Client: The target is a low-complexity protein from Cyanobacteriota. Its site is mostly loops, with aromatic and aliphatic side chains among a few charged ones.

Target sequence: MHAYTRYSLDLLTQNYSRGQIQFHHLDLRHVSLEGIKLPFVEFIDCNLSGLNLSGAFMPGGVFTHSILRKSKLNWANLIGSDFFRADLSGAQLNRALLSGAKLTGIKLQGAVLREAVLSGSDLRGANLKQACLRGANLSHANLQGADLREADLTNADLDGANLIGAMMPDNTYMDYSFDMLPAGAE

Starting binder, a two-helix miniprotein: MSKNDKGLTPEEKLKKKLKKELVKMAIELADEFMSLPDFRTNDELFDEFIKRIEPLVKAYKKLK

Co-folded model of the target and the binder:
């Protein structure tokens, strides 16, 4: 069992403005961070479940091992962020900017990522079961070993994506014995 | 200001200053773009913003 430290919005913003970037083991479930600007902030091993981060500006943010179940991240700027083994199951990420993000081992089961920009992201081993990825930009994403079973990839851009070893939406398995890169993936 | 740097090597002081500058630059860029009408629906503004913010993220990661 992991103990979290309860934090107020005032304490978070005060410490951040004084130069504290790294926050460990925080419980922020009772606050709203909608539209907040916290570039490069690090929430490591934090409980952010149900948190409203819609429209937040957090490029280069770090959320490794953090819990963001059912959080709202619609329109959030998370370019180049790091969600290594974070749990975003059931989160809303519509039109979130995740270009170049490190999403290795991320849990996104049942997440909603309509039109999210995931170009060039690292999604190796990601759990995307039942995720809605309609219209998402996954161009040049690394999806090796990702679990896409029952995901909705309607109109998603997979140009140049690496799907070797992925479990596809129809429960087929992609392996190296097939040409896994579409010819039009540029 | 100098008292806040007690115990830091010159390299650590430079990194701290550069990190603060990158935070300032990122916020200024966000203020420039995200307050514009139709920012989230204008693909050209969105693409330009991405091109401007990505180098700042990369620079910050090098300072870790």
């Amino acid at each position: 069992m992991h103990a979290y430290t309860r934090y107020s919005l005032d304490l978070l913003t005060q410490n951040y403005s004084r130069g504290q970037i790294q926050f460990h083991h925080l419980d922020l479930r009772h606050v709203s961070l909608e539209g907040i600007k916290l570039p490069f902030v690090e929430f490591i091993d934090c409980n952010l479940s149900g948190l409203n981060l819609s429209g937040a500006f957090m490029p280069g943010g770090v959320f490794t091992h953090s819990i963001l179940r059912k959080s709202k991240l619609n329109w959030a700027n998370l370019i180049g962020s790091d969600f290594f083994r974070a749990d975003l199951s059931g989160a809303q990420l519509n039109r979130a900017l995740l270009s170049g993000a490190k999403l290795t081992g991320i849990k996104l089961q049942g997440a909603v990522l309509r039109e999210a920009v995931l170009s060039g992201s690292d999604l190796r081993g990601a759990n995307l079961k039942q995720a809605c990825l309609r219209g998402a930009n996954l161009s040049h994403a690394n999806l090796q070993g990702a679990d896409l079973r029952e995901a909705d990839l309607t109109n998603a851009d997979l140009d140049g994506a690496n799907l070797i070893g992925a479990m596809m939406p129809d429960n087929t398995y992609m392996d190296y014995s097939f040409d896994m890169l579409p010819a039009g993936a540029e | 200001m100098s008292k806040n740097d007690k115990g830091l090597t010159p390299e650590e002081k430079l990194k701290k200053k550069l990190k603060k500058e990158l935070v300032k630059m990122a916020i200024e860029l966000a203020d420039e773009f995200m307050s514009l009408p139709d920012f989230r629906t204008n693909d050209e503004l969105f693409d330009e913003f991405i091109k401007r913010i990505e180098p700042l993220v990369k620079a910050y990661k090098k300072l870790k």

Consultant: Every structure and shift in binding here is a prediction, not a measurement. Each variant is compared with its parent, the best design so far.

Client: What does I53W do in the binder's second helix?

Consultant: Predicted binding is far weaker. Ile53 sits against the target's Phe57, Pro59 and Ile79, and with tryptophan no reliable binding arrangement emerges. The large ring probably cannot fit there. The parent stays.

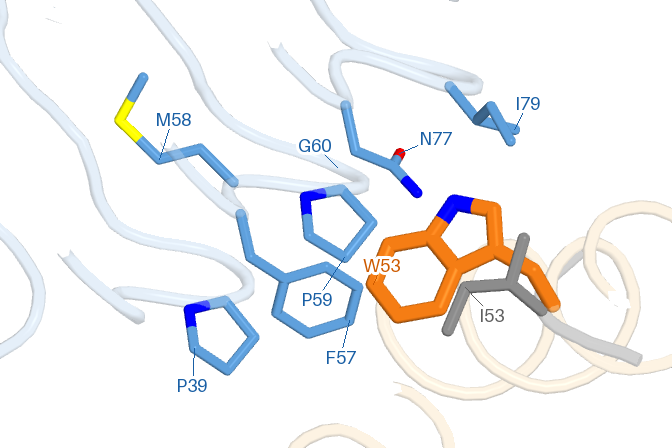
I53W overlaid on the parent's pose near target Phe57, Pro59 and Ile79, with the old side chain gray, the new one orange and target residues blue. These views use one predicted model apiece and draw its polar contacts as dashes; the description keeps to bonds found in a majority of the models.

Client: And D31S/R40W?

Consultant: The predicted effect is strongly negative. In the parent, Asp31 on the first helix forms a salt bridge with target Lys37, while Arg40 in the connecting loop lies against target Trp75. The variant cannot be placed with confidence, and either change could be responsible.

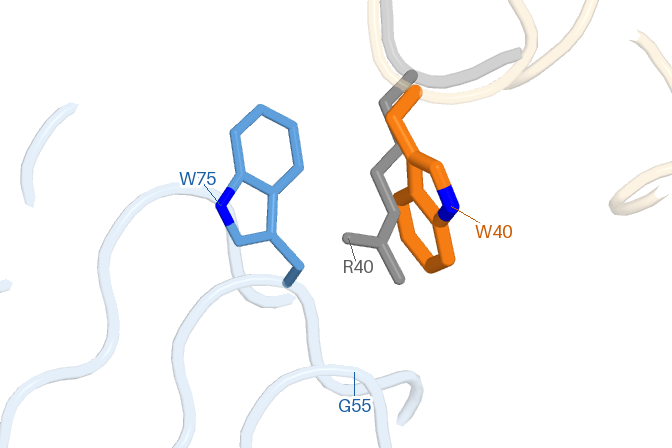
R40W overlaid on the parent's pose, beside target Gly55 and Trp75.

Client: What about I27A, in the first helix?

Consultant: Much weaker binding is predicted. Ile27 rests on target Pro39, and the alanine variant has no dependable pose. A lone methyl group is probably too short to keep that hydrophobic contact, so isoleucine stays.

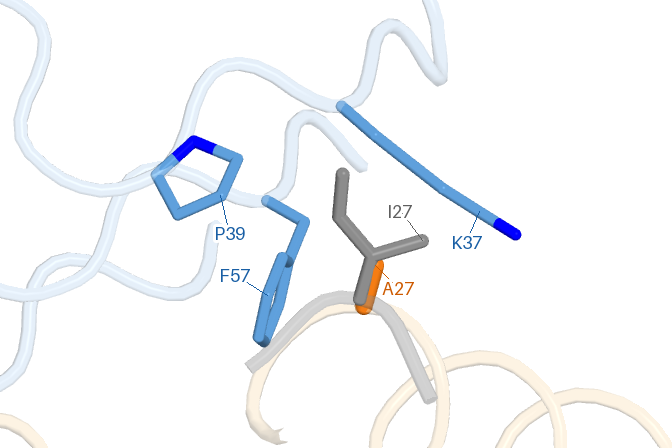
I27A with target Lys37, Pro39 and Phe57.

Client: How does K64S, at the binder's tail, fare?

Consultant: Predicted binding is about the same, and the parent is kept. Lys64 pairs with target Glu42, whereas serine finds no lasting partner. A salt bridge at a chain end may be too mobile and exposed to add much.

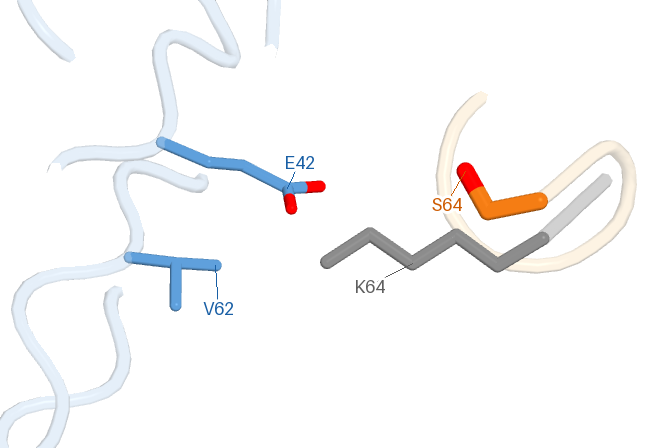
K64S with target Glu42 and Val62.

Client: What happens with V23I/P55E, one change in each helix?

Consultant: The predicted effect is positive, and this becomes the parent. Val23 touches target Phe40; the longer isoleucine keeps that contact and also reaches target Ile21. Neither proline nor glutamate at binder position 55 steadily meets the target, though removing a proline may stabilize the helix. Elsewhere, binder Phe49 loses its contact with target Asn77. The gain could come from either change or both.

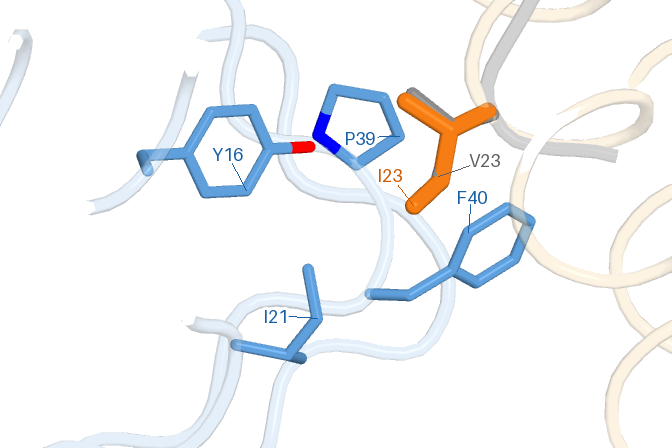
V23I among target Tyr16, Ile21, Pro39 and Phe40.

Client: And F46L, in the second helix?

Consultant: Predicted binding is stronger, so Leu46 is carried forward. Both side chains lean on target Leu97, and the contacts alone don't explain the gain. The smaller leucine may simply fit there more comfortably than a rigid ring.

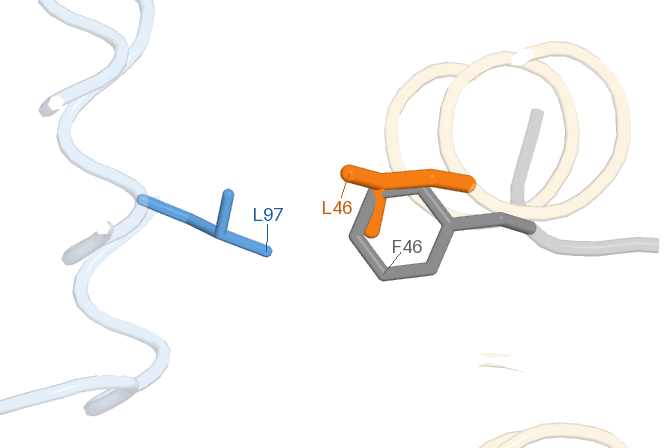
F46L beside target Leu97.

Client: Back at binder position 53, what does I53T give?

Consultant: A positive predicted effect, and a new parent. Threonine keeps isoleucine's contacts with target Pro59 and Ile79 but gives up target Phe57, while binder Met34 gains a contact with target Lys37. Threonine branches near the backbone like isoleucine but is smaller, which may let the helices settle better.

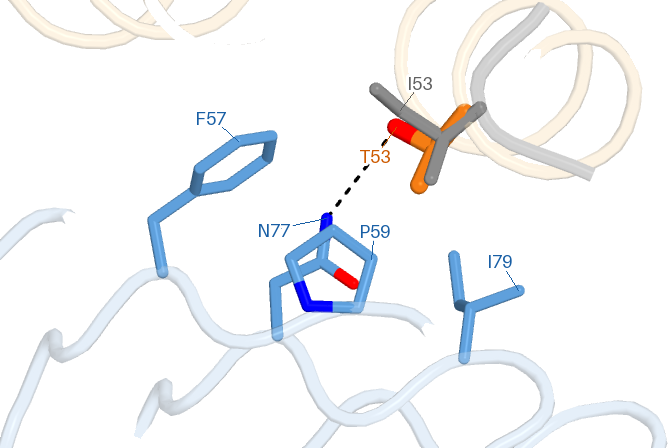
I53T with target Phe57, Pro59, Asn77 and Ile79.

Client: And T53L, at the same spot?

Consultant: Binding is predicted to be far weaker, so Thr53 stays. Leucine touches target Phe57 as well as Pro59 and Ile79, and binder Ile23 picks up target Pro39, but binder Ala30 and Met34 both lose target Lys37. Leucine branches farther out, and its bulk may shift the binder across the site. More contact at one position need not mean a better overall fit.

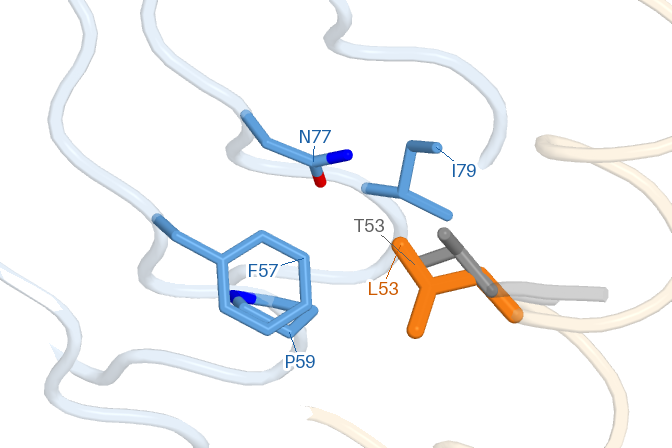
T53L with target Phe57, Pro59, Asn77 and Ile79.

Client: What about A30G/L56Y?

Consultant: The predicted effect is negative, and neither is kept. Ala30, in the first helix, nestles against target Lys37 and Phe57, which glycine hardly reaches. Position 56, in the second, only grazes target Phe40 with either side chain. Binder Ala26 loses target Phe57 and binder Ile27 loses target Lys37, although the binder's Met34 and Asp31 respectively gain packing there. Glycine may leave a gap and loosen the helix, but its role isn't isolated.

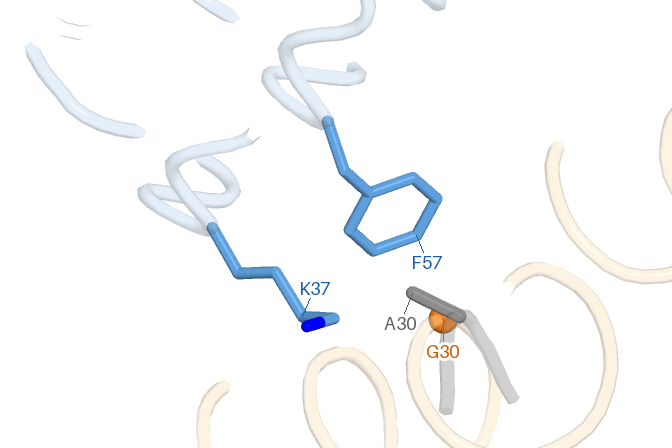
A30G beside target Lys37 and Phe57.

Client: How does L14E, early in the first helix, compare?

Consultant: The predicted effect is neutral, and the parent stands. Neither leucine nor glutamate makes steady contact with the target, which probably explains why a charge is tolerated.

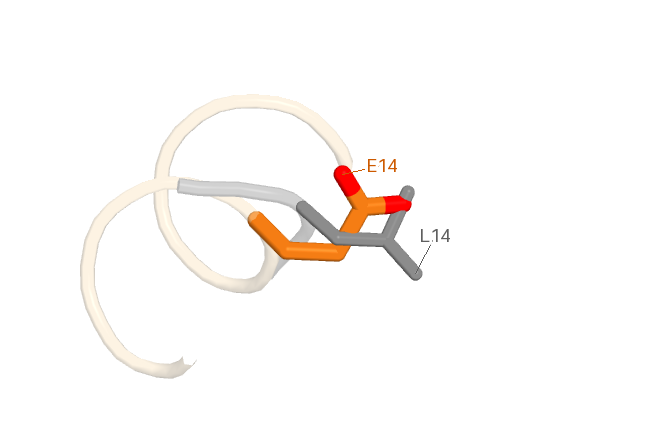
L14E, with no target residue close enough to draw.

Client: And M34V/R40I?

Consultant: Weaker binding is predicted, so the pair is dropped. Met34, in the first helix, reaches target Lys37, and the shorter valine doesn't. Binder Arg40 lies against target Trp75 and makes a backbone hydrogen bond to target Arg95; isoleucine merely brushes Arg95. Long, flexible side chains may suit both spots, but the two losses can't be separated.

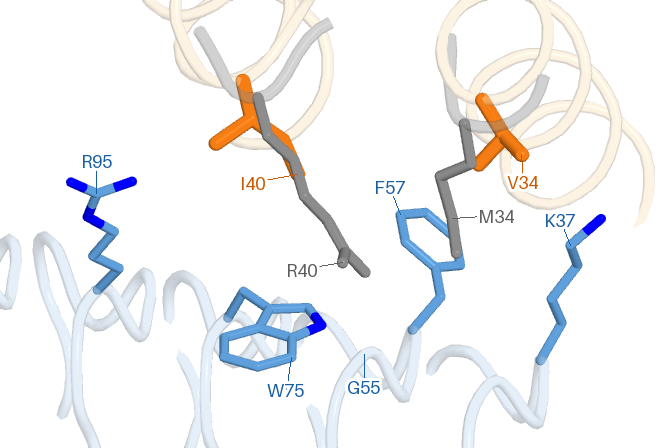
M34V/R40I with target Lys37, Phe57, Trp75 and Arg95.

Client: What comes of I23S/D31S, both in the first helix?

Consultant: A negative predicted effect, leaving the parent in place. Its Ile23 touches target Tyr16 and Phe40, and serine retains only Phe40. At binder position 31, the salt bridge to target Lys37 fades to a glancing contact. Lost hydrophobic cover and lost charge pairing may both contribute.

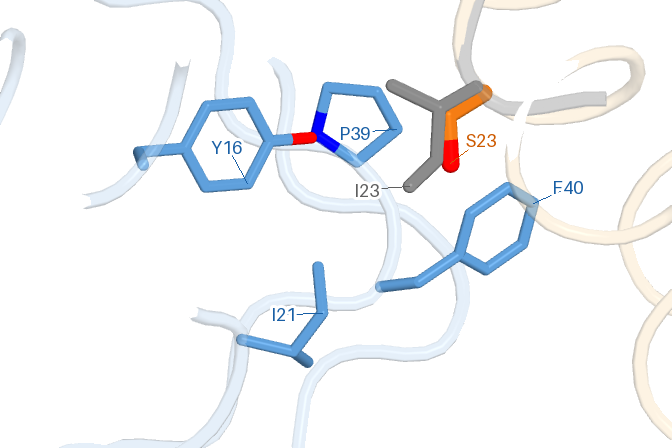
I23S among target Tyr16, Ile21, Pro39 and Phe40.

Client: What does F49N do in the second helix?

Consultant: It weakens predicted binding, so Phe49 stays. In this parent the ring spans target Phe57, Asn77 and Leu97, while asparagine only skims Asn77. Binder Met34 also loses target Lys37. A small polar amide seems a poor substitute for a broad ring on this largely hydrophobic patch.

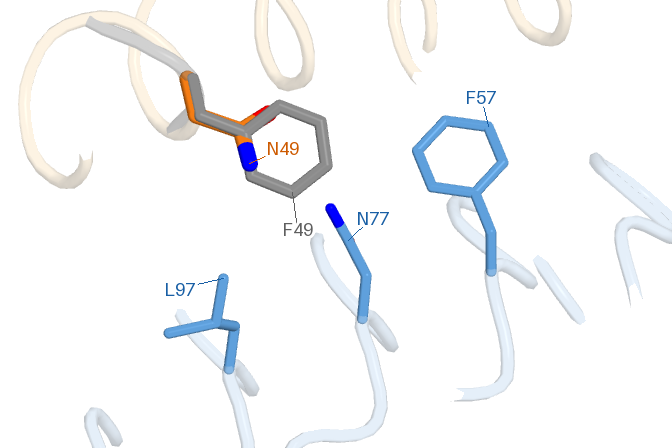
F49N with target Phe57, Asn77 and Leu97.

Client: And E54S, farther along that helix?

Consultant: Predicted binding is essentially unchanged, and the parent is kept. Glu54 rests against target Ile79 and hydrogen-bonds to target Ser99; serine keeps just a faint touch on Ile79. That hydrogen bond may be worth little because water can replace it.

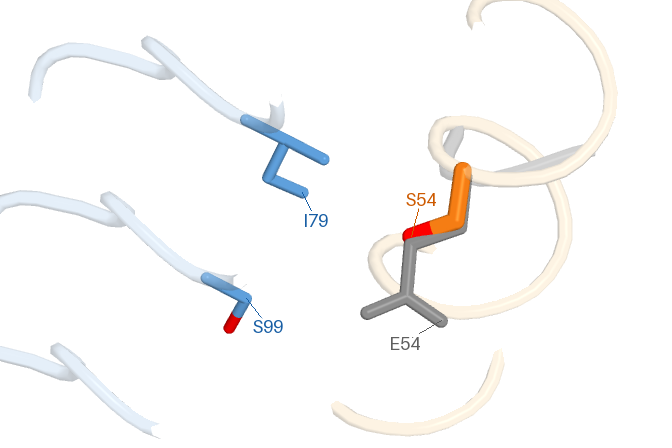
E54S beside target Ile79 and Ser99.

Client: How about the combination T53K/E54S?

Consultant: Here the predicted effect is strongly negative, and the parent stays. No trustworthy pose remains, where the parent has Thr53 on target Pro59 and Ile79, and Glu54 on target Ile79 and Ser99. Since E54S alone is neutral, lysine is the likely cause, presumably by forcing a long, charged side chain into a tight, nonpolar spot.

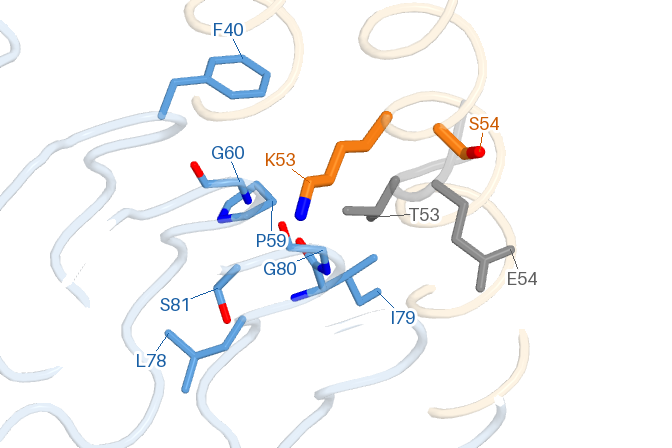
T53K/E54S overlaid on the parent's pose, near target Pro59, Gly60, Ile79 and Gly80.

Client: And K58E, also in the second helix?

Consultant: It makes no real difference to predicted binding and isn't carried forward. Neither side chain steadily engages the target, so the sign of the charge seems unimportant here.

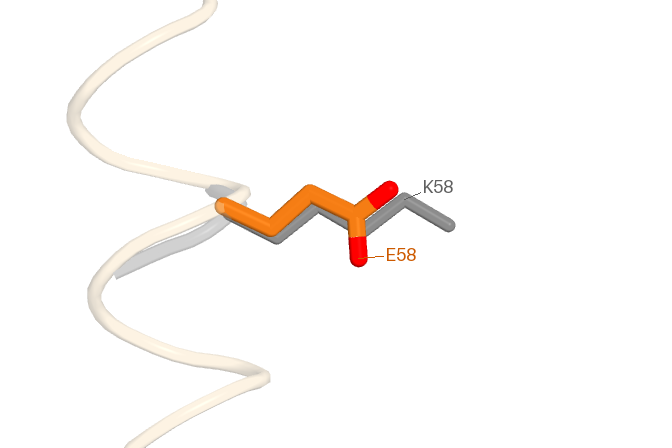
K58E, with no target residue near enough to show.

Client: Which design is best overall?

Consultant: The one carrying V23I/F46L/I53T/P55E. Its predicted binding is far stronger than the starting binder's, and its interface is modelled with confidence.

Its sequence: MSKNDKGLTPEEKLKKKLKKELIKMAIELADEFMSLPDFRTNDELLDEFIKRTEELVKAYKKLK

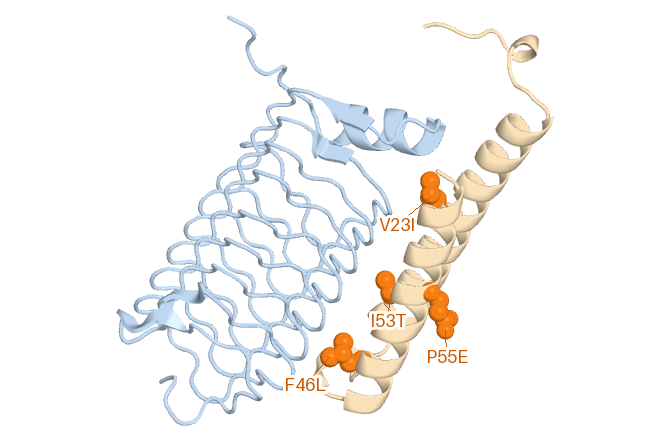
The final complex, with the target pale blue, the binder pale orange and the V23I/F46L/I53T/P55E side chains as orange spheres.

Client: So what does this target want from a binder?

Consultant: The predictions favor two helices laying closely fitted, mostly hydrophobic side chains across its loops. On the binder's first helix, that means Ile27 over target Pro39, Ile23 against target Tyr16 and Phe40, and small alanines at 26 and 30 against target Phe57. Binder Asp31 and Met34 meet target Lys37 with a negative charge and a long nonpolar chain, and the loop's Arg40 lies on target Trp75. Of these, only Ile27 is supported by a single change.

On the second helix, they favor leucine at 46 against target Leu97, an aromatic ring at 49, and compact threonine at 53 against target Pro59 and Ile79. Binder Val57, Tyr60 and Lys61 extend the interface but are untested, while positions 14, 54, 58 and 64 tolerate the changes tried. The predictions argue against trimming the binder's Ile27, making its Phe49 small and polar, or putting a bulky or long, charged side chain at position 53.